The target is a DUF192 domain-containing protein from Rhizobium.

Target sequence: MLRMFGYVTADDTVHFPTASLVVTQREVHTTFSVEVATSAEQIARGLMFRESMDDRSGMLFVLAKPQKVSMWMKNTPLALDMIFADVDGNVKFIQRDTQPYSEELISYGDDIQYVLELNAGTASKLKISKEARISSLGLVPPR

Starting minibinder: MKMTREELKEELMEEFGSFSKEELKELIDEASKAGDERVEKIRKKFRYFMEEGSAFFFSDEDMSVLADALKEIEEE

Here is the predicted structure of the unmutated complex.
Amino acid sequence: MLRMFGYVTADDTVHFPTASLVVTQREVHTTFSVEVATSAEQIARGLMFRESMDDRSGMLFVLAKPQKVSMWMKNTPLALDMIFADVDGNVKFIQRDTQPYSEELISYGDDIQYVLELNAGTASKLKISKEARISSLGLVPPR
Amino acid sequence: MKMTREELKEELMEEFGSFSKEELKELIDEASKAGDERVEKIRKKFRYFMEEGSAFFFSDEDMSVLADALKEIEEE
């Protein structure tokens, strides 16, 4: 379907499939409904321009291979907790309470397979630490 | 005493977690002086990140490319 000339609504909506994701901290399991970013377009958009997100929602970035990654908050109004995990879903690094709109790089010095973004404060409320593990059927193997 | 290519690569990998966006830009711009097409691919990826992206990826191969280019410039 072609857009009408003269009335360009720049609707470049990026569609994200959703998945159920479990964060396990000791014996506590917490389930989130996450949008999944895997394509270049999905990863580039991320949570940019999102003004709200439900408490048990998030975004899971799935990298093509384990590698180093830098993230930032450009064009991102939400404050986030960013959780960096290895290929087995083991949490390696948590950046809490990101500054909305910041263009400062957020990096971890070793290879990462997944980045999970949640609303800021979630990691503290759930006591998520580097002992935590993430899992999602078909994306991140269960423990 | 000058670093070998492998030593320079290891240094870049160790410093990755502390680079600012300005430091990454300077590193890539310096490496691009070698005229290596592989560095140009990295530079385009970085520009896309700076303009549109949420994430920038740096593989082991990218670090090797940068180290090679920087050593070539040093040896000119």

All structures and outcomes described here are computed predictions, not laboratory measurements.

## Design 1

Problem: With the starting binder as the reference, what do F49→I in helix 3 and E61→R in helix 4 do?

Solution: They are predicted to destabilize the complex greatly, leaving no reliable binding pose. Binder F49 normally rests against target W72 and L105, while E61 has no steady partner. Losing the aromatic ring is the likelier cause, though neither edit is tested alone.

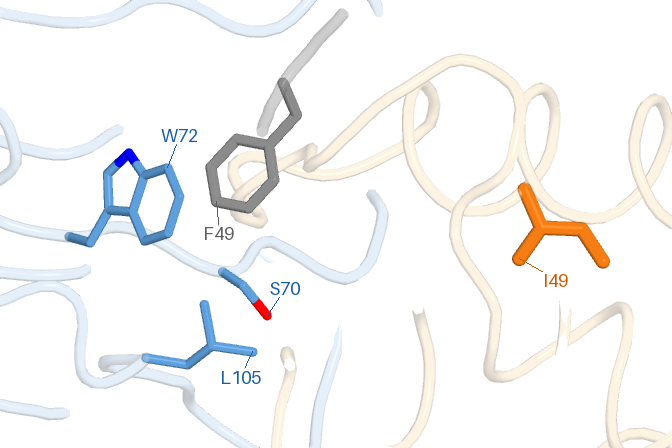
F49→I overlaid on the reference pose, with the old side chain gray, the new orange, and target S70, W72 and L105 blue. Here and below, any dashes link polar atoms that lie close in one sampled model; the text follows the consensus of the predictions, so the two can differ.

## Design 2

Problem: How does the binder fare with A55→M in its strand and M63→V in helix 4?

Solution: A large destabilization is predicted. In the reference, A55 touches target M71 and M63 grazes target K68. The edited binder cannot be placed confidently, so its contacts cannot show which edit matters.

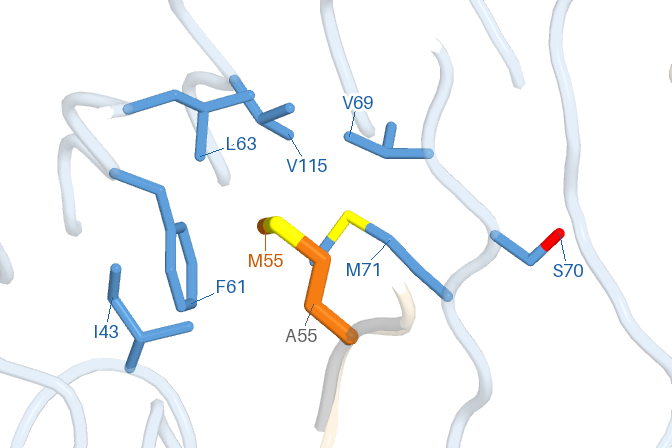
A55→M among target I43, F61, L63, V69, M71 and V115.

## Design 3

Problem: What follows from S54→A alone, in the loop before the binder's strand?

Solution: This edit is predicted to destabilize the complex severely, and the pose becomes uncertain. S54 makes backbone hydrogen bonds with target A44 and W72, and its hydroxyl bonds to the backbone of target A44 and R45. Alanine lacks that hydroxyl, which probably anchors the loop.

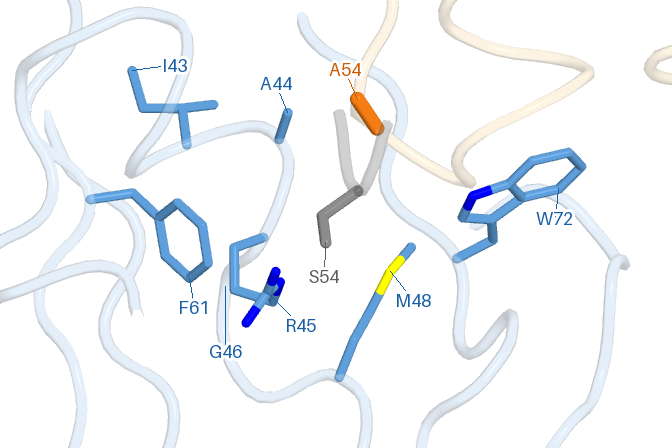
S54→A overlaid on the reference pose beside target A44, R45 and W72.

## Design 4

Problem: What if A55→M is paired with another strand edit, F58→L?

Solution: The pair is predicted to stabilize the complex and becomes the reference. Where alanine touches only target M71, methionine also reaches I43, F61, L63, V69 and V115, apparently filling a hydrophobic pocket. Binder F57 gives up target I43 and L63, and L58 keeps the backbone bond to target K68. Given design 2, any benefit from M55 seems to depend on the accompanying edit.

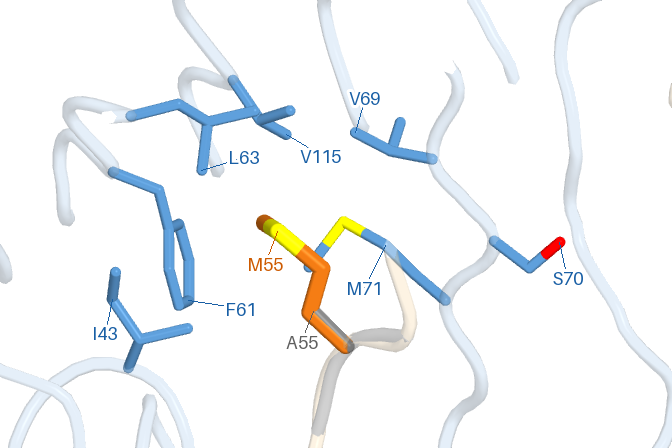
A55→M with target I43, F61, L63, V69, M71 and V115.

## Design 5

Problem: What is the effect of S20→G in a binder loop and L24→N in helix 2?

Solution: The modelled complex is strongly destabilized. Both positions still brush target L105, and only a faint contact between position 24 and target S70 disappears, so the contacts explain little. Glycine's flexibility and asparagine's polarity may unsettle the binder's own fold.

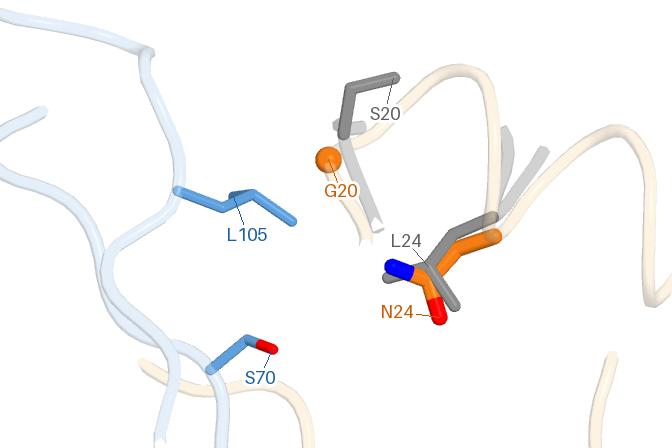
S20→G and L24→N near target S70 and L105.

## Design 6

Problem: How do two binder loop edits, D36→N and S54→H, compare with the reference?

Solution: They are predicted to destabilize the complex sharply. Position 36 has no steady target contact either way. H54 keeps the backbone pairing, adds packing on target A44, F61, M71 and E117, and hydrogen-bonds to W72 and E117. Yet serine's hydroxyl bonds are gone, suggesting that extra contacts cannot replace its precise fit.

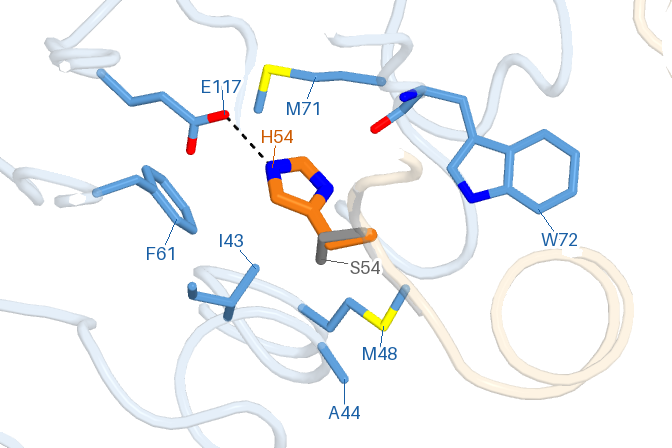
S54→H beside target A44, F61, M71, W72 and E117.

## Design 7

Problem: What happens with M13→W in binder helix 1 and L58→Y in the strand?

Solution: Predicted stability falls steeply. Both rings lie against target K68, but binder S54 trades its hydroxyl bonds to target A44 and R45 for one to I43, and M55 loses target V115. The added bulk may shift the strand out of position.

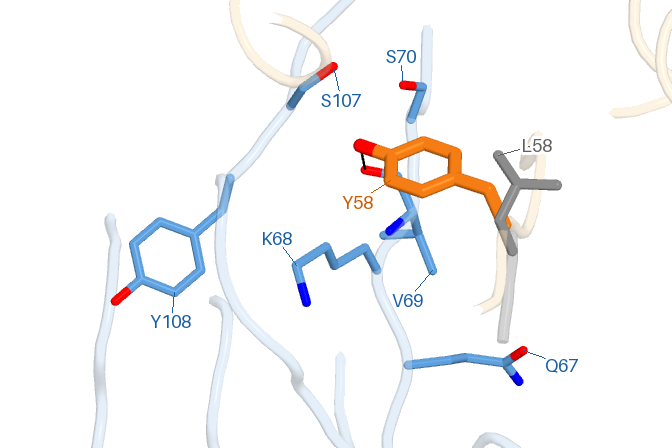
L58→Y near target Q67, K68, V69 and Y108.

## Design 8

Problem: And what about M13→N by itself in helix 1?

Solution: This edit is predicted to stabilize the complex and joins the reference. Methionine only skims target K68, whereas asparagine packs against it and forms a hydrogen bond. A small polar amide plausibly suits this charged neighbor better.

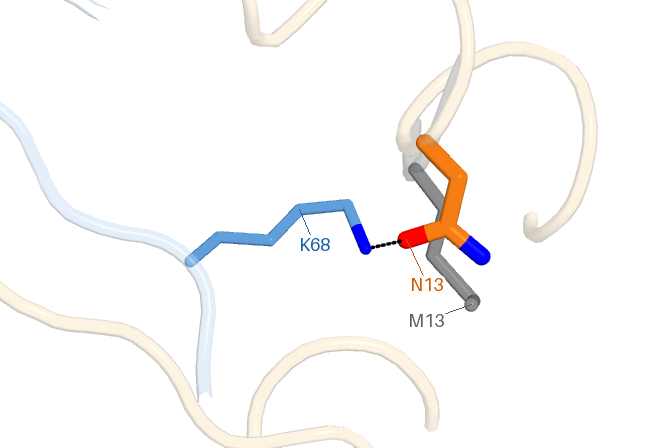
M13→N beside target K68.

## Design 9

Problem: How does M50→E in binder helix 3 affect the complex?

Solution: Predicted stability is about the same, so the reference stands. Glutamate loses methionine's packing on target W72 but retains the backbone bond to target K74. Binder K21 meanwhile meets W72 and drops its salt bridge with target E103. The methionine side chain appears dispensable.

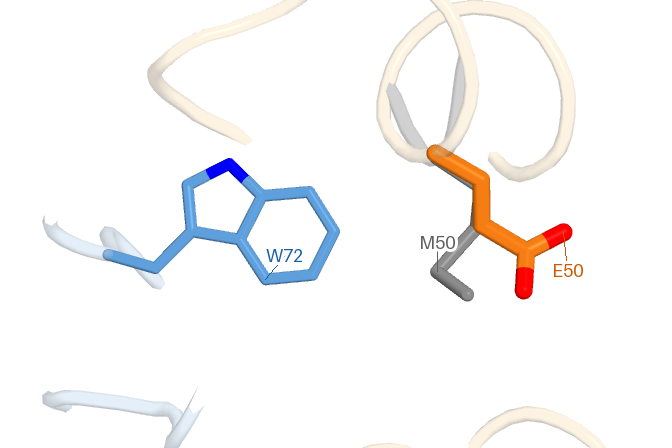
M50→E beside target W72.

## Design 10

Problem: What comes of E51→S in binder helix 3 together with F56→Q in the strand?

Solution: Together they are predicted to destabilize the complex greatly, and no dependable pose emerges. The original residues bond through their backbones, E51 to target K74 and F56 to target S70. Those bonds need no particular side chain, so they do not explain the result; the original side chains may support the binder's local shape.

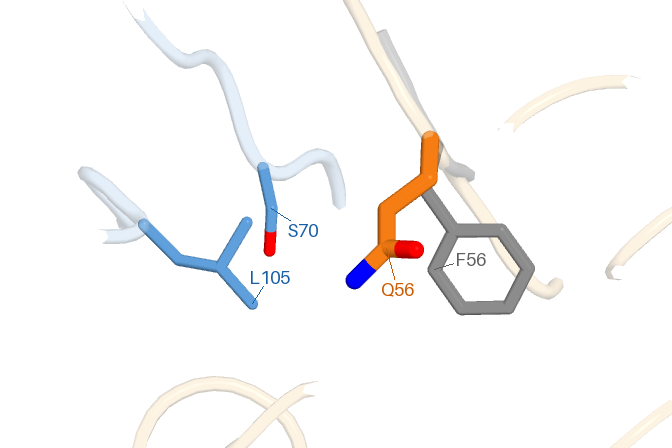
F56→Q near target S70 and L105.

## Design 11

Problem: Where do S32→A in binder helix 2 and F57→S in the strand lead?

Solution: These edits are predicted to stabilize the complex, and both enter the reference. F57 lies against target Q67 and V69; serine gives up V69 but adds a hydrogen bond to Q67. Binder M63 also settles against target K68. With M55 in the pocket, the ring may be unnecessary, though A32, which has no steady target contact, could contribute by favoring its helix.

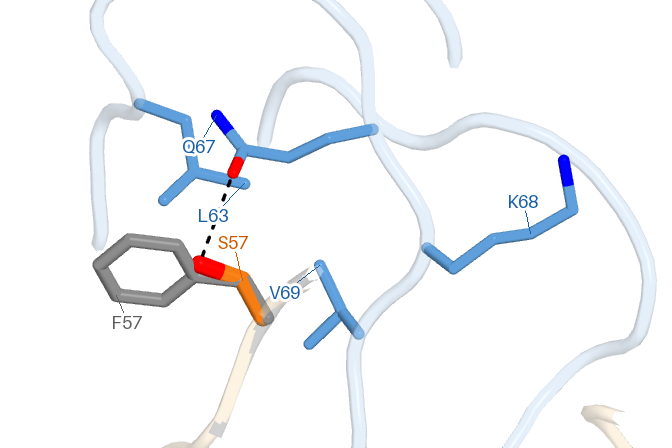
F57→S with target L63, Q67, K68 and V69.

## Design 12

Problem: What do N13→Y in binder helix 1 and E52→D in helix 3 bring?

Solution: The prediction is a much less stable complex. Tyrosine keeps asparagine's contacts with target K68 and adds a hydrogen bond to target D110, but binder M63 loses K68. Position 52 also loses a glancing contact with target K74. As in design 7, a large ring at 13 may crowd the site, though neither design isolates it.

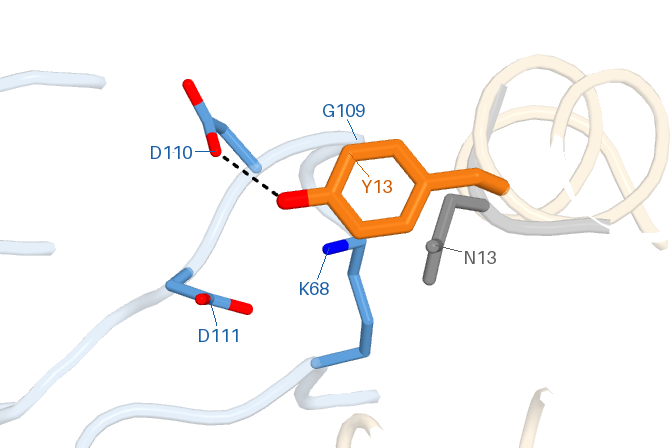
N13→Y near target K68, G109, D110 and D111.

## Design 13

Problem: How does the current reference respond to the loop edit S54→A, with E76→Q at the binder's end?

Solution: A severe destabilization is predicted. Alanine retains none of serine's steady contacts with target A44, R45 and W72, and binder M63 leaves target K68. Position 76 has no lasting partner either way, so this result, with design 3, points to the missing hydroxyl.

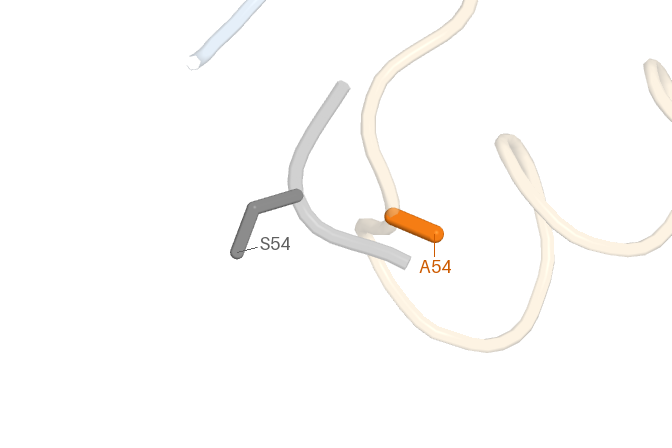
S54→A, with the reference binder overlaid on the new pose.

## Design 14

Problem: What if G17→A in binder helix 1 accompanies M50→E?

Solution: The pair leaves predicted stability essentially unchanged and is not kept. A17 packs against target Y108 and binder F16 gains target S107, but N13 loses its hydrogen bond to target K68. Contacts at binder positions 50 and 21 change as in design 9. Gains and losses may cancel.

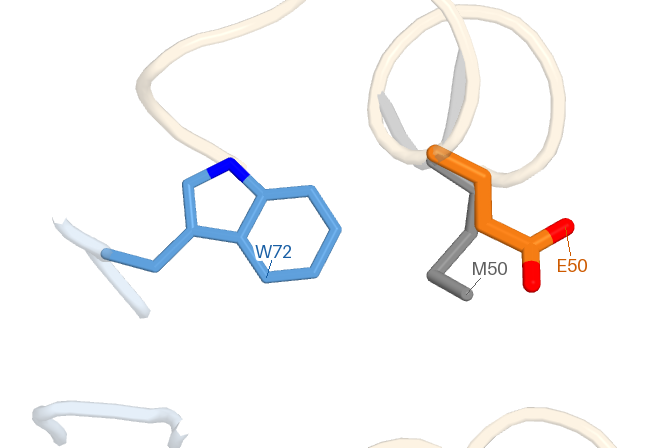
M50→E next to target W72.

## Design 15

Problem: How do the neighboring edits F49→L and M50→I in binder helix 3 fare?

Solution: They are predicted to destabilize the complex heavily, leaving its arrangement uncertain. Both original side chains lean on target W72, and F49 also meets target L105. Since position 50 tolerates glutamate, the lost ring is the stronger suspect, although branched isoleucine could also strain the helix.

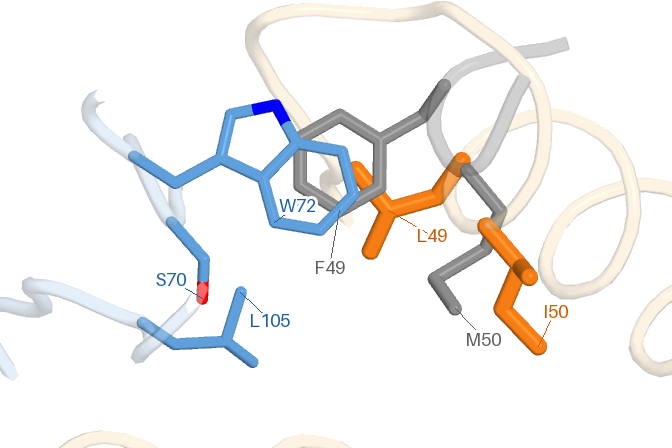
F49→L and M50→I with target S70, W72 and L105.

## Design 16

Problem: What results from E52→N in binder helix 3 and S59→T just after the strand?

Solution: Predicted stability holds about level, and the reference stays. Threonine turns light contacts with target K65 and Q67 into closer packing. However, position 52 no longer grazes target K74 and binder M63 loses target K68, perhaps offsetting that gain.

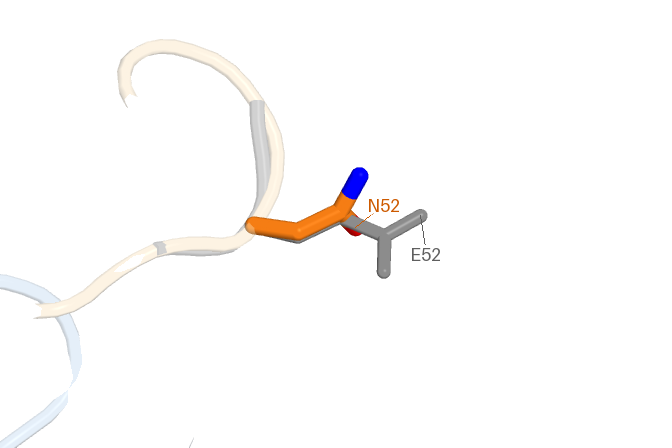
A close-up of binder edit E52→N.

## What the target asks of a binder

The best overall is design 11, which carries M13→N, S32→A, A55→M, F57→S and F58→L. It is predicted to form a far more stable complex than the starting binder.

Final sequence: MKMTREELKEELNEEFGSFSKEELKELIDEAAKAGDERVEKIRKKFRYFMEEGSMFSLSDEDMSVLADALKEIEEE

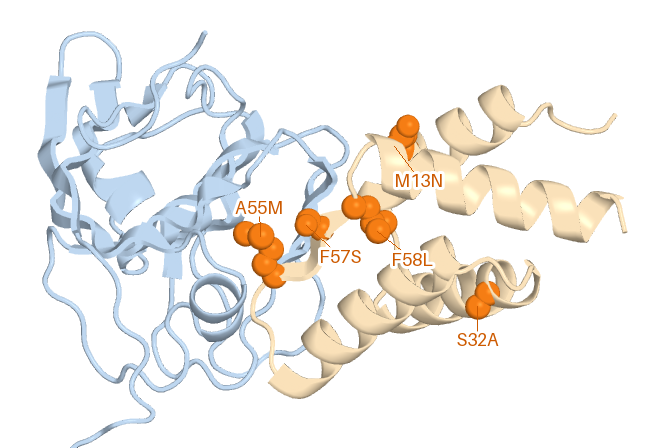
The whole final complex, with the target pale blue, the binder pale orange, and side chains that differ from the start as orange spheres.

The predictions favor a binder strand whose backbone, at positions 56 and 58, pairs with target S70 and K68. Just before it, they favor serine at 54, bonding to the backbone of target A44 and R45, and aromatic F49 against target W72 and L105.

The best design also places flexible, hydrophobic M55 in the pocket around target F61 and M71, and small polar side chains at 13 and 57, facing target K68 and Q67. Of these three edits, only M13→N is tested alone. Binder position 50 appears more forgiving, accepting glutamate while its backbone bond remains.

The predictions argue most clearly against replacing S54. Paired edits also caution against removing the rings of F49 or F56, putting large aromatics at 13, and combining S20→G with L24→N. Extra contacts alone do not ensure a more stable predicted complex.